# Shaping a minibinder against ClpS

The target is ClpS, the adapter protein that delivers substrates to the ATP-dependent Clp protease.

Target sequence: MAGERKDGGRPQWQQEGEVATRPDDRVRRPRQYRVVLLNDDYTTMEFVVMVLVEIFHHPRQRAIEIMLQVHHQGSGVAGIYPYAIAESKARRVMQLARSQGYPLRCTLEPA

Starting binder, 93 residues: GKEKLYKFFGKYNKSKKDMKFIEILYDNRSKFNDIIKNYKDEEELYEELKKEFLKRFSDKAKELGISEDQAEILIEKFVQFLLYQIVEKIRGR

Predicted starting complex, target first:
Amino acid sequence: MAGERKDGGRPQWQQEGEVATRPDDRVRRPRQYRVVLLNDDYTTMEFVVMVLVEIFHHPRQRAIEIMLQVHHQGSGVAGIYPYAIAESKARRVMQLARSQGYPLRCTLEPA
Amino acid sequence: GKEKLYKFFGKYNKSKKDMKFIEILYDNRSKFNDIIKNYKDEEELYEELKKEFLKRFSDKAKELGISEDQAEILIEKFVQFLLYQIVEKIRGR
């Protein structure tokens, strides 16, 4: 899970005046992740296009372009989102694929 | 509780005023339950929650001395926290 961690081990809110605020401790904008579709020999092109339209909301022509990239180059980026959205969409893709008997894989990578 | 919130934000290493604002957002999150219940897509829910939290809490951020840019960042990350909680519940986790 994304988040800043420090193992300084110091007690958290133990005493007045012991908590320090530093500029580099500000909350940072959430990191984006690429959702990547991986090619396989069993998932149909039509299924990949449908996924790209229905789950990733691409116009059909763009979905076809991405599907062709997956087919010809082994992988393609379906979209870029904050982690929670990227993870949810990747799971939806693979759950839908498995319900149709397809082994389509979907991975996340930091953008 | 707030244990999941603090773990997500890394409370011990963050500005007091950032975390105070985040706690205020958390304490008021139920006011947005209708938005959460009625959206079908994660992307649309993220954008709608972000818009609504900014609208309702921008004045509170100013009161705390938090810039508009930082308030937007705080709300974006907080809404990501909410989405993570929603995904966990839907998946039965």

The site on ClpS has two main parts. One is a loop from Asp25 to Pro30, where arginines surround the nonpolar Val27. The other is a largely helical surface from Tyr81 to Gln95, with a hydrophobic patch (Pro82, Ala84, Ile85) followed by a basic one (Lys89, Arg91, Arg92).

Each mutant is made from the running best and compared with it, and edits always refer to binder positions. All structures and effects on binding are computed predictions, not measurements.

## 1. Y12W and K14A

We begin with Y12W and K14A, and the predicted call is greatly reduced binding. Both sit in a binder loop, where Lys14 rests against target Val27 and Tyr12 has no stable partner. The mutant cannot be placed reliably on ClpS, so there are no new contacts to explain the loss.

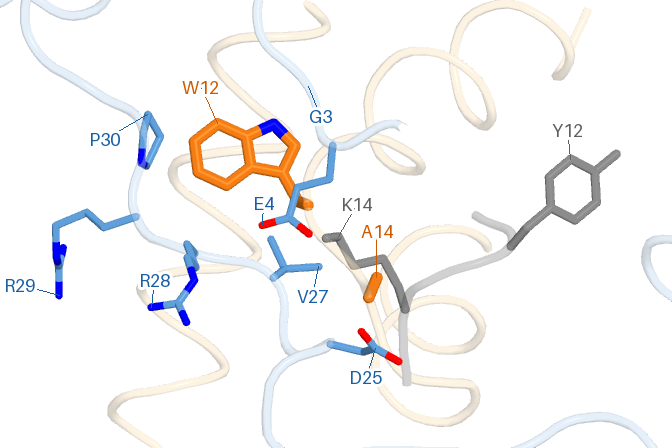
Y12W and K14A overlaid on the earlier pose near target Asp25 and Val27 to Pro30, with old side chains gray, new ones orange and target residues blue. These views use one predicted model apiece and draw its polar contacts as dashes; the description keeps to bonds found in a majority of the models.

## 2. D69E and K77H

The D69E, K77H mutant is predicted to bind more strongly. In binder helix 4, His77 keeps the lysine's contacts with target Val27 and Pro30 and adds a hydrogen bond to the Arg28 backbone. Glu69 only grazes target Arg29, while binder Gln80 gains a hydrogen bond to the backbone of target Ala84. The new bonds plausibly help, though the edits are not tested separately. Both are carried forward.

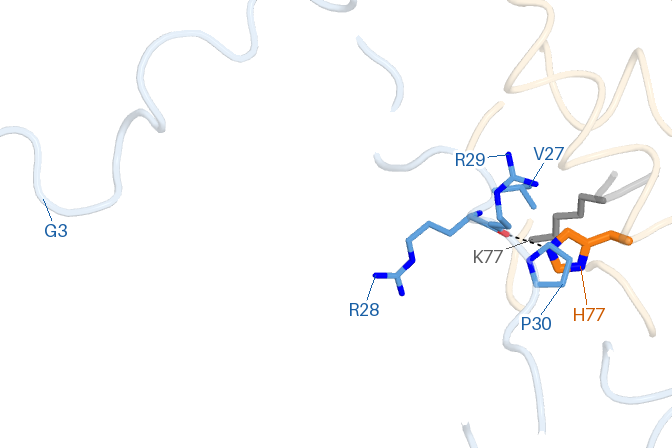
K77H beside target Val27, Arg28, Arg29 and Pro30.

## 3. S15L

With S15L, the binder is expected to hold the target about as firmly. Ser15, in the binder loop, shares a backbone-to-backbone hydrogen bond with target Asp25, whereas leucine makes no lasting contact. That bond seems to contribute little. The running best is unchanged.

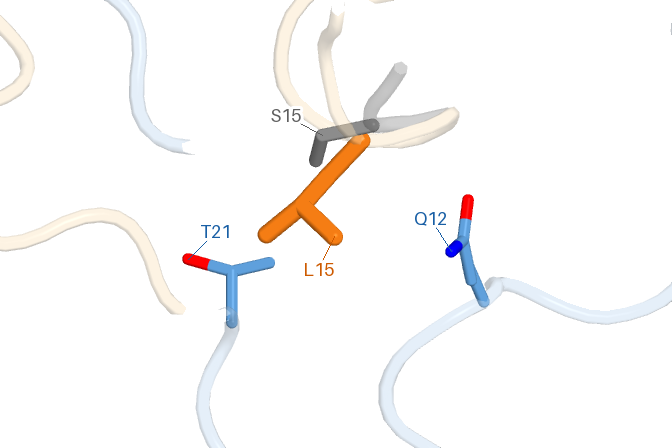
S15L, with the old binder overlaid on the new pose, near target Gln12 and Thr21.

## 4. K14L

With K14L in place, predicted binding stays level. This loop position trades target Asp25 for Val27, a natural partner for leucine. However, the binder shifts, and its Gln70 and Leu74 lose their hydrogen bond and packing, respectively, with Val27. Gains and losses may cancel, and the edit is not kept.

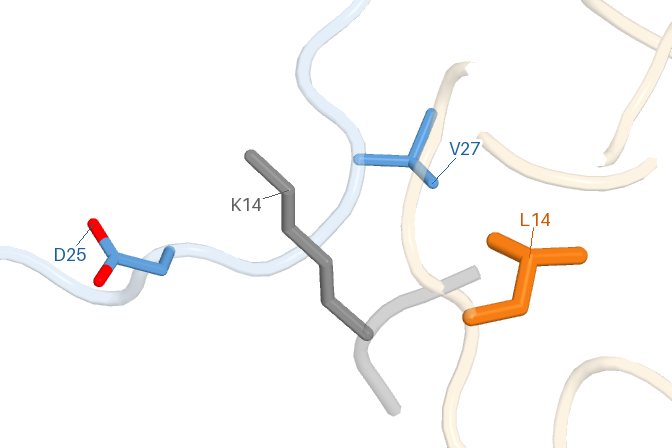
K14L with target Asp25 and Val27.

## 5. Q80N and Y84L

For Q80N with Y84L, the predicted call is no real change in binding. In binder helix 4, Gln80 lies against target Pro82 and Ala84 and hydrogen-bonds to the backbones of Tyr83 and Ala84. The shorter asparagine retains only the Ala84 bond. Leu84 meets target Tyr83 and Ala84, as the tyrosine does. The running best stands.

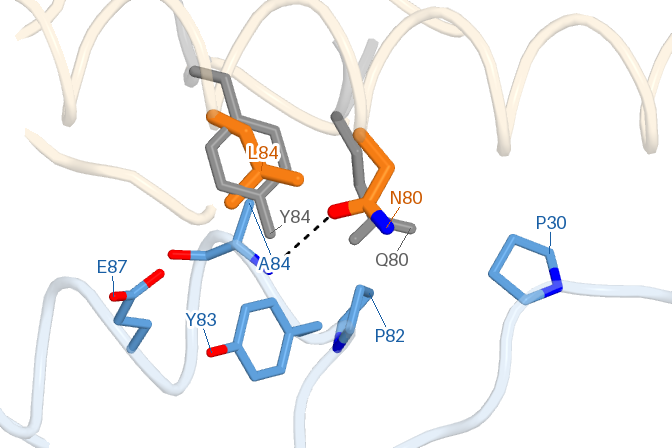
Q80N and Y84L among target Pro30, Pro82, Tyr83, Ala84 and Glu87.

## 6. E42R and L83P

The E42R, L83P mutant is predicted to bind far less strongly, and it has no dependable pose. Glu42, in binder helix 3, forms a salt bridge with target Arg92 and a hydrogen bond with Ser88, while binder Leu83 touches target Ile85. Arginine brings positive charge to a basic patch, and proline tends to break helices. Either could account for the loss, and both are discarded.

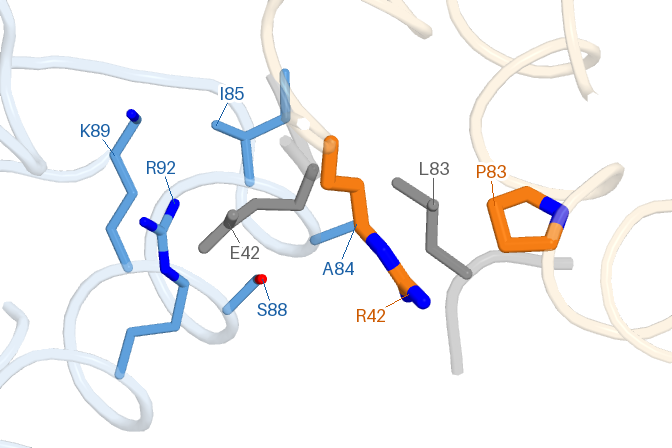
E42R and L83P with target Ala84, Ile85, Ser88, Lys89 and Arg92.

## 7. E69K and R91A

With E69K and R91A, the modelled binder holds the target about as firmly. Position 69 merely brushes target Arg29 with either charge. Binder Arg91, late in helix 4, presses against the target's own Arg91. Alanine removes that like-charge pairing but also most of the packing, so the effects may offset each other. Neither edit is kept.

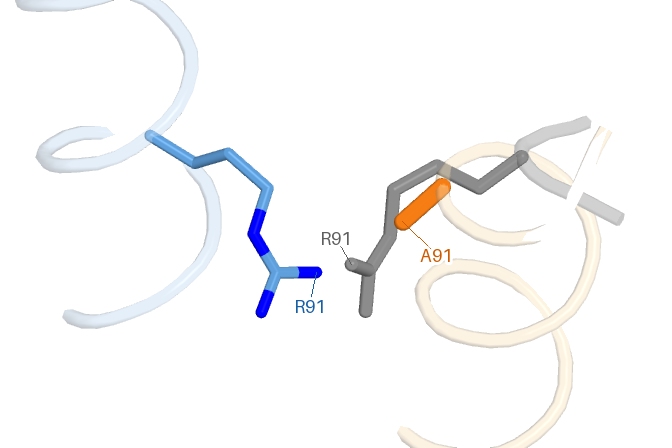
The binder's R91A edit opposite target Arg91.

## 8. K14L and Q80R

With K14L and Q80R in place, predicted binding falls. Binder Arg80 lies against target Pro30, giving up glutamine's packing and its backbone bonds to Tyr83 and Ala84, and the pose moves. Leu14 again meets target Val27. Since K14L alone is neutral, Q80R is the likelier cause, perhaps through those lost bonds. The pair is dropped.

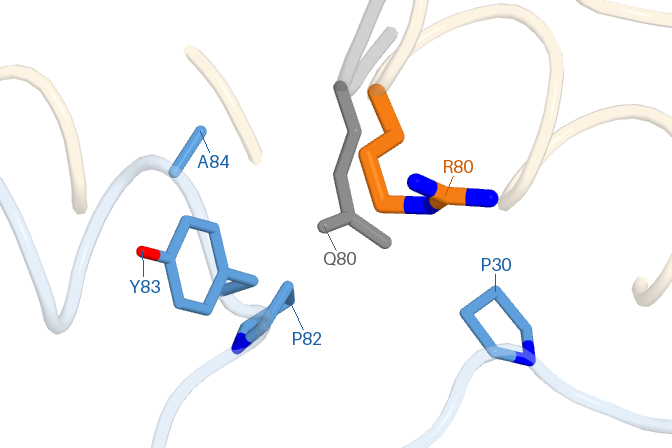
Q80R with target Pro30, Pro82, Tyr83 and Ala84.

## 9. S15Q

For S15Q, the predicted call is essentially unchanged binding. Serine's backbone hydrogen bond to target Asp25 gives way to a glancing contact. As with leucine at this position, the binder loop appears to manage without that bond. The running best keeps Ser15.

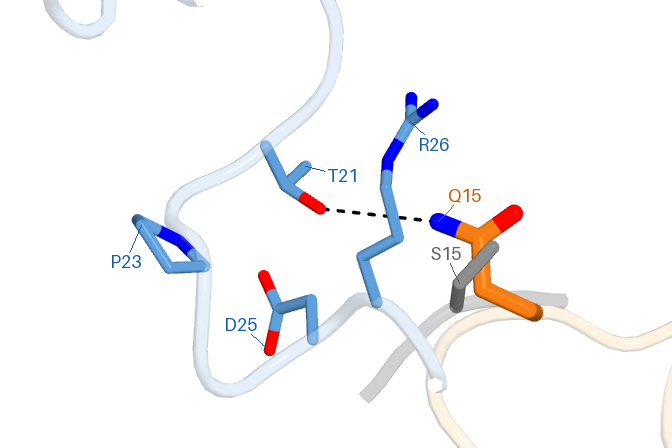
S15Q near target Thr21, Pro23, Asp25 and Arg26.

## 10. Y46L

The Y46L mutant is expected to bind less strongly. Tyr46, in binder helix 3, covers target Pro82 and Ile85, while leucine reaches only Ile85. Binder Gln80 also loses its hydrogen bond to the backbone of target Ala84 and picks up contact with Pro30. The cost may therefore lie partly in disturbing a neighbour. Tyr46 stays.

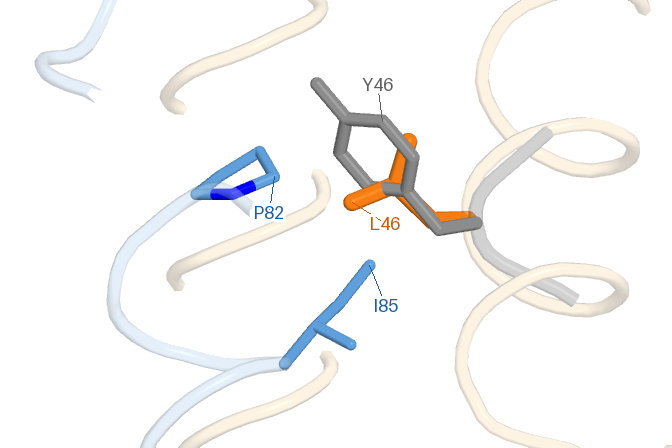
Y46L against target Pro82 and Ile85.

## 11. D18Y and Q80Y

With D18Y and Q80Y, the binder is predicted to hold the target far less firmly. In helix 2, position 18 exchanges a salt bridge with target Arg26 for packing against Asp25 and Val27 and a bond to the Asp25 backbone. Binder Tyr80 still touches target Pro82 and Ala84 but makes neither of glutamine's backbone bonds, and the binder repositions. Aromatic bulk seems a poor substitute for these polar links, though the two edits cannot be disentangled. Neither is retained.

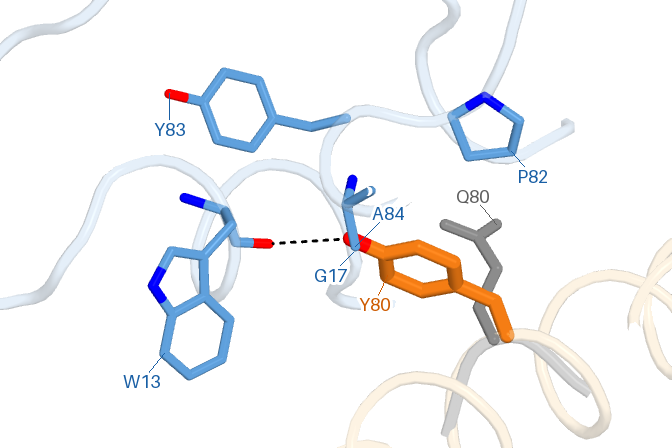
Q80Y, with the old binder overlaid on the new pose, near target Pro82, Tyr83 and Ala84.

## 12. E42Y

With E42Y in place, computed binding falls sharply. Binder Glu42 contacts target Ile85, Ser88, Lys89 and Arg92. Tyrosine touches only Ser88, with no hydrogen bond or salt bridge. The adjacent binder Asp41 also loses its salt bridges to target Lys89 and Arg92. This single edit suggests that the basic patch needs a compact, acidic partner, and Glu42 stays.

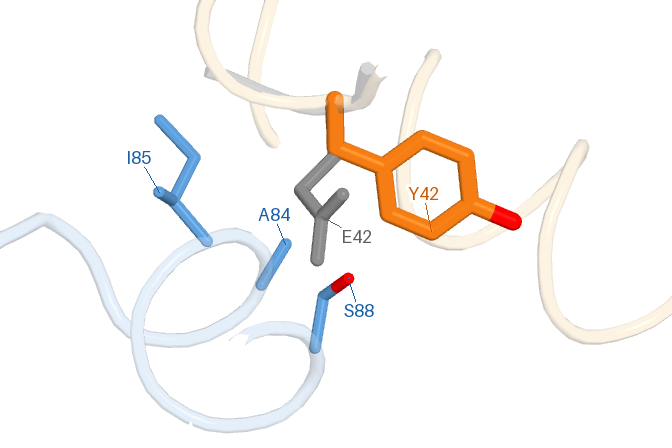
E42Y, with the old binder overlaid on the new pose, beside target Ala84, Ile85 and Ser88.

## 13. D18E and Q70F

We turn to D18E with Q70F, where the predicted call is much weaker binding. Binder Glu18 keeps the charge but loses the salt bridge to target Arg26. In helix 4, Gln70 lies along that same arginine and bonds to the target's Val27 backbone, whereas phenylalanine finds no lasting partner. The pose changes too. Either edit could loosen the hold on the target loop, and both are dropped.

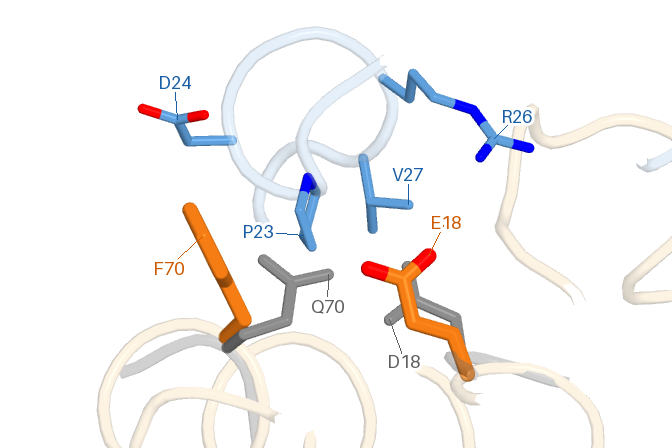
Q70F and D18E, with the old binder overlaid on the new pose, near target Pro23, Asp24, Arg26 and Val27.

## 14. L74F

The L74F mutant is predicted to bind about as strongly. Both hydrophobic side chains reach from helix 4 to target Val27. The binder shifts and its Gln70 loses contact with target Arg26 and Val27, which suggests that those contacts alone are dispensable. The running best keeps Leu74.

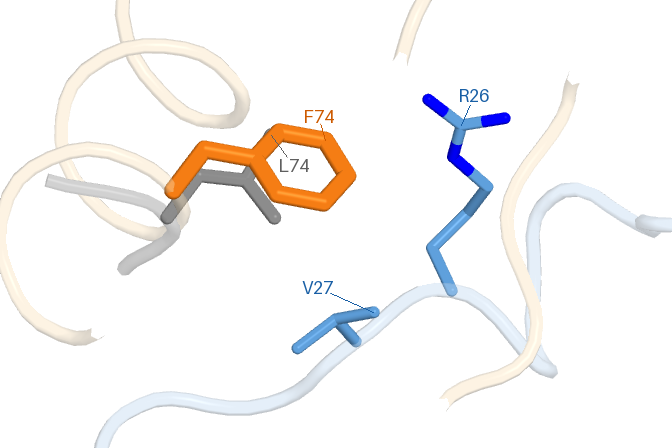
L74F beside target Arg26 and Val27.

## 15. Y12F and I73F

With Y12F and I73F, the modelled binder holds the target much less firmly. Binder Phe12 sits more fully against target Val27, and Phe73 keeps isoleucine's partners, target Val27, Arg28 and Arg29. Yet the pose moves, separating binder Tyr46 from target Pro82 and breaking binder Gln70's backbone bond. The larger ring at 73 may be hard to accommodate, but it is not tested alone. The pair is set aside.

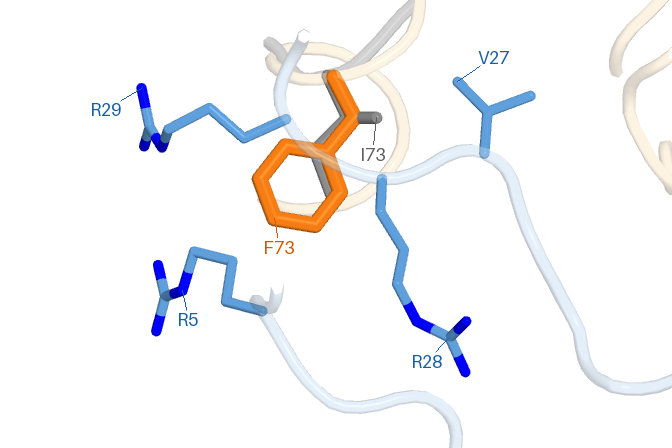
I73F, with the old binder overlaid on the new pose, against target Val27, Arg28 and Arg29.

## 16. Y84L

With Y84L in place, predicted binding rises, and this mutant becomes the running best. Leucine in helix 4 meets target Tyr83 and Ala84, just as tyrosine does. Binder Glu42 gains a salt bridge to target Lys89, but that bridge also appears in mutants that do not improve, so the contacts leave the gain unexplained. Comparison with mutant 5 suggests that Q80N cancels the benefit there.

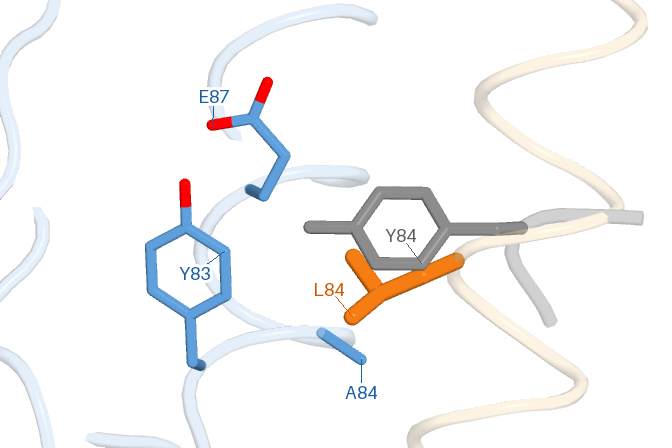
Y84L with target Tyr83, Ala84 and Glu87.

## 17. K14A and R91F

For K14A with R91F, the predicted call is greatly enhanced binding. Binder position 14 only grazes target Val27, before and after. Phe91 removes the like-charge pairing with target Arg91 and spreads across target Arg91, Arg92 and Gln95, while binder Leu84 now reaches target Glu87.

An aromatic ring can lie against arginine side chains without repulsion, offering packing that the alanine in mutant 7 cannot. R91F is thus the more plausible contributor, although no mutant isolates it. Both edits are carried forward.

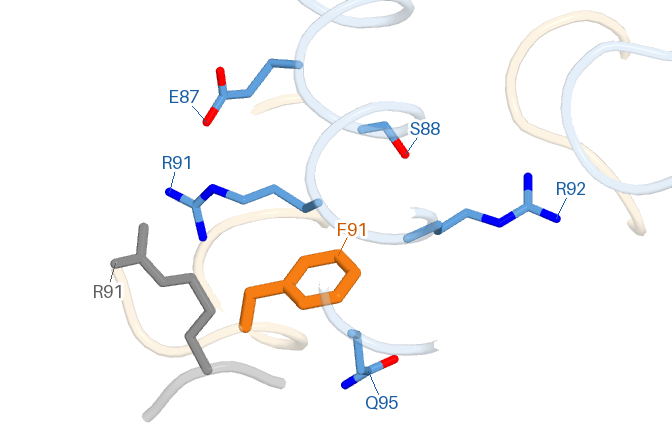
R91F among target Glu87, Ser88, Arg91, Arg92 and Gln95.

## 18. Y46I

The Y46I mutant is expected to bind about as strongly. Like leucine in mutant 10, isoleucine keeps target Ile85 and loses Pro82, so the Pro82 contact seems not to be essential. Here binder Gln80 loses its bond to target Tyr83 but retains the one to Ala84, and binder Glu43 gains contact with Ile85. That may explain the difference, though the parent design also differs. The edit is not kept.

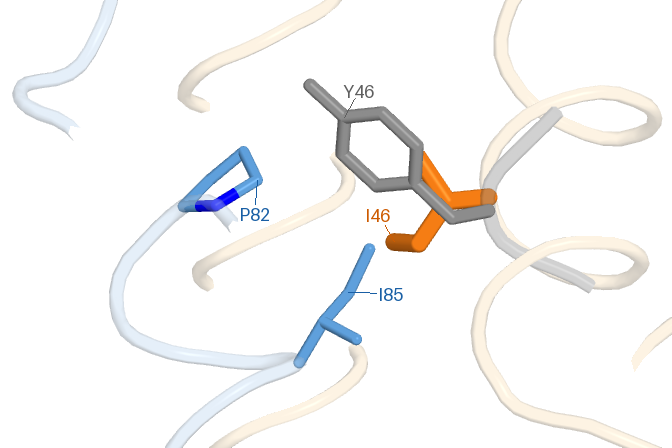
Y46I beside target Pro82 and Ile85.

## 19. I73V

With I73V, the binder is predicted to hold the target about as firmly. Valine is one carbon smaller but still reaches target Val27, Arg28 and Arg29 from helix 4, so a small branched side chain appears sufficient. The running best is unchanged.

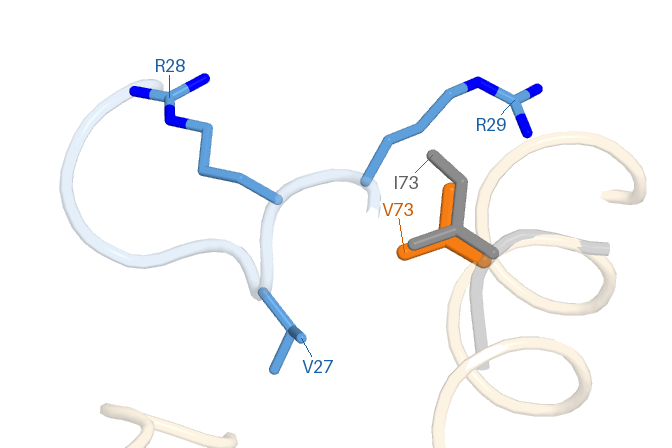
I73V against target Val27, Arg28 and Arg29.

## What ClpS wants from a binder

The best design overall is mutant 17, which carries K14A, D69E, K77H, Y84L and R91F and is predicted to bind far better than the start.

Final sequence: GKEKLYKFFGKYNASKKDMKFIEILYDNRSKFNDIIKNYKDEEELYEELKKEFLKRFSDKAKELGISEEQAEILIEHFVQFLLLQIVEKIFGR

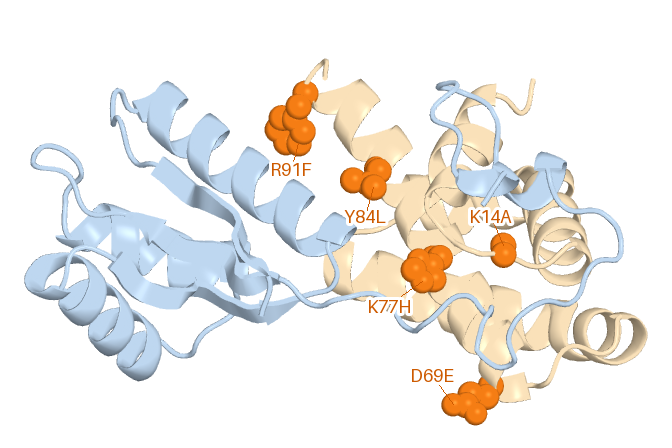
The final complex, with the target pale blue, the binder pale orange and side chains that differ from the start as orange spheres.

At the target's basic patch, the predictions favor acidic binder residues: Asp41, Glu42 and Glu43 pair with target Lys89, and the first two also with Arg92. Opposite target Arg91, the favored design has an uncharged aromatic residue, Phe91. Over the hydrophobic patch, the predictions favor leucine over tyrosine at binder position 84 and accept tyrosine or isoleucine at 46. They also favor glutamine at 80, which reaches the backbone of target Tyr83 and Ala84.

Along the target loop, the favored binder has isoleucine or valine at 73, a hydrophobic residue at 74, and a histidine at 77 that bonds to the target backbone. Binder positions 14, 15 and 69 appear tolerant.

The clearest changes to avoid are tyrosine in place of binder Glu42 and, less severely, leucine at 46. Paired edits also caution against bulky residues at 73 or 80, arginine at 42, proline within helix 4, tryptophan at 12, and replacing Asp18 and Gln70 together.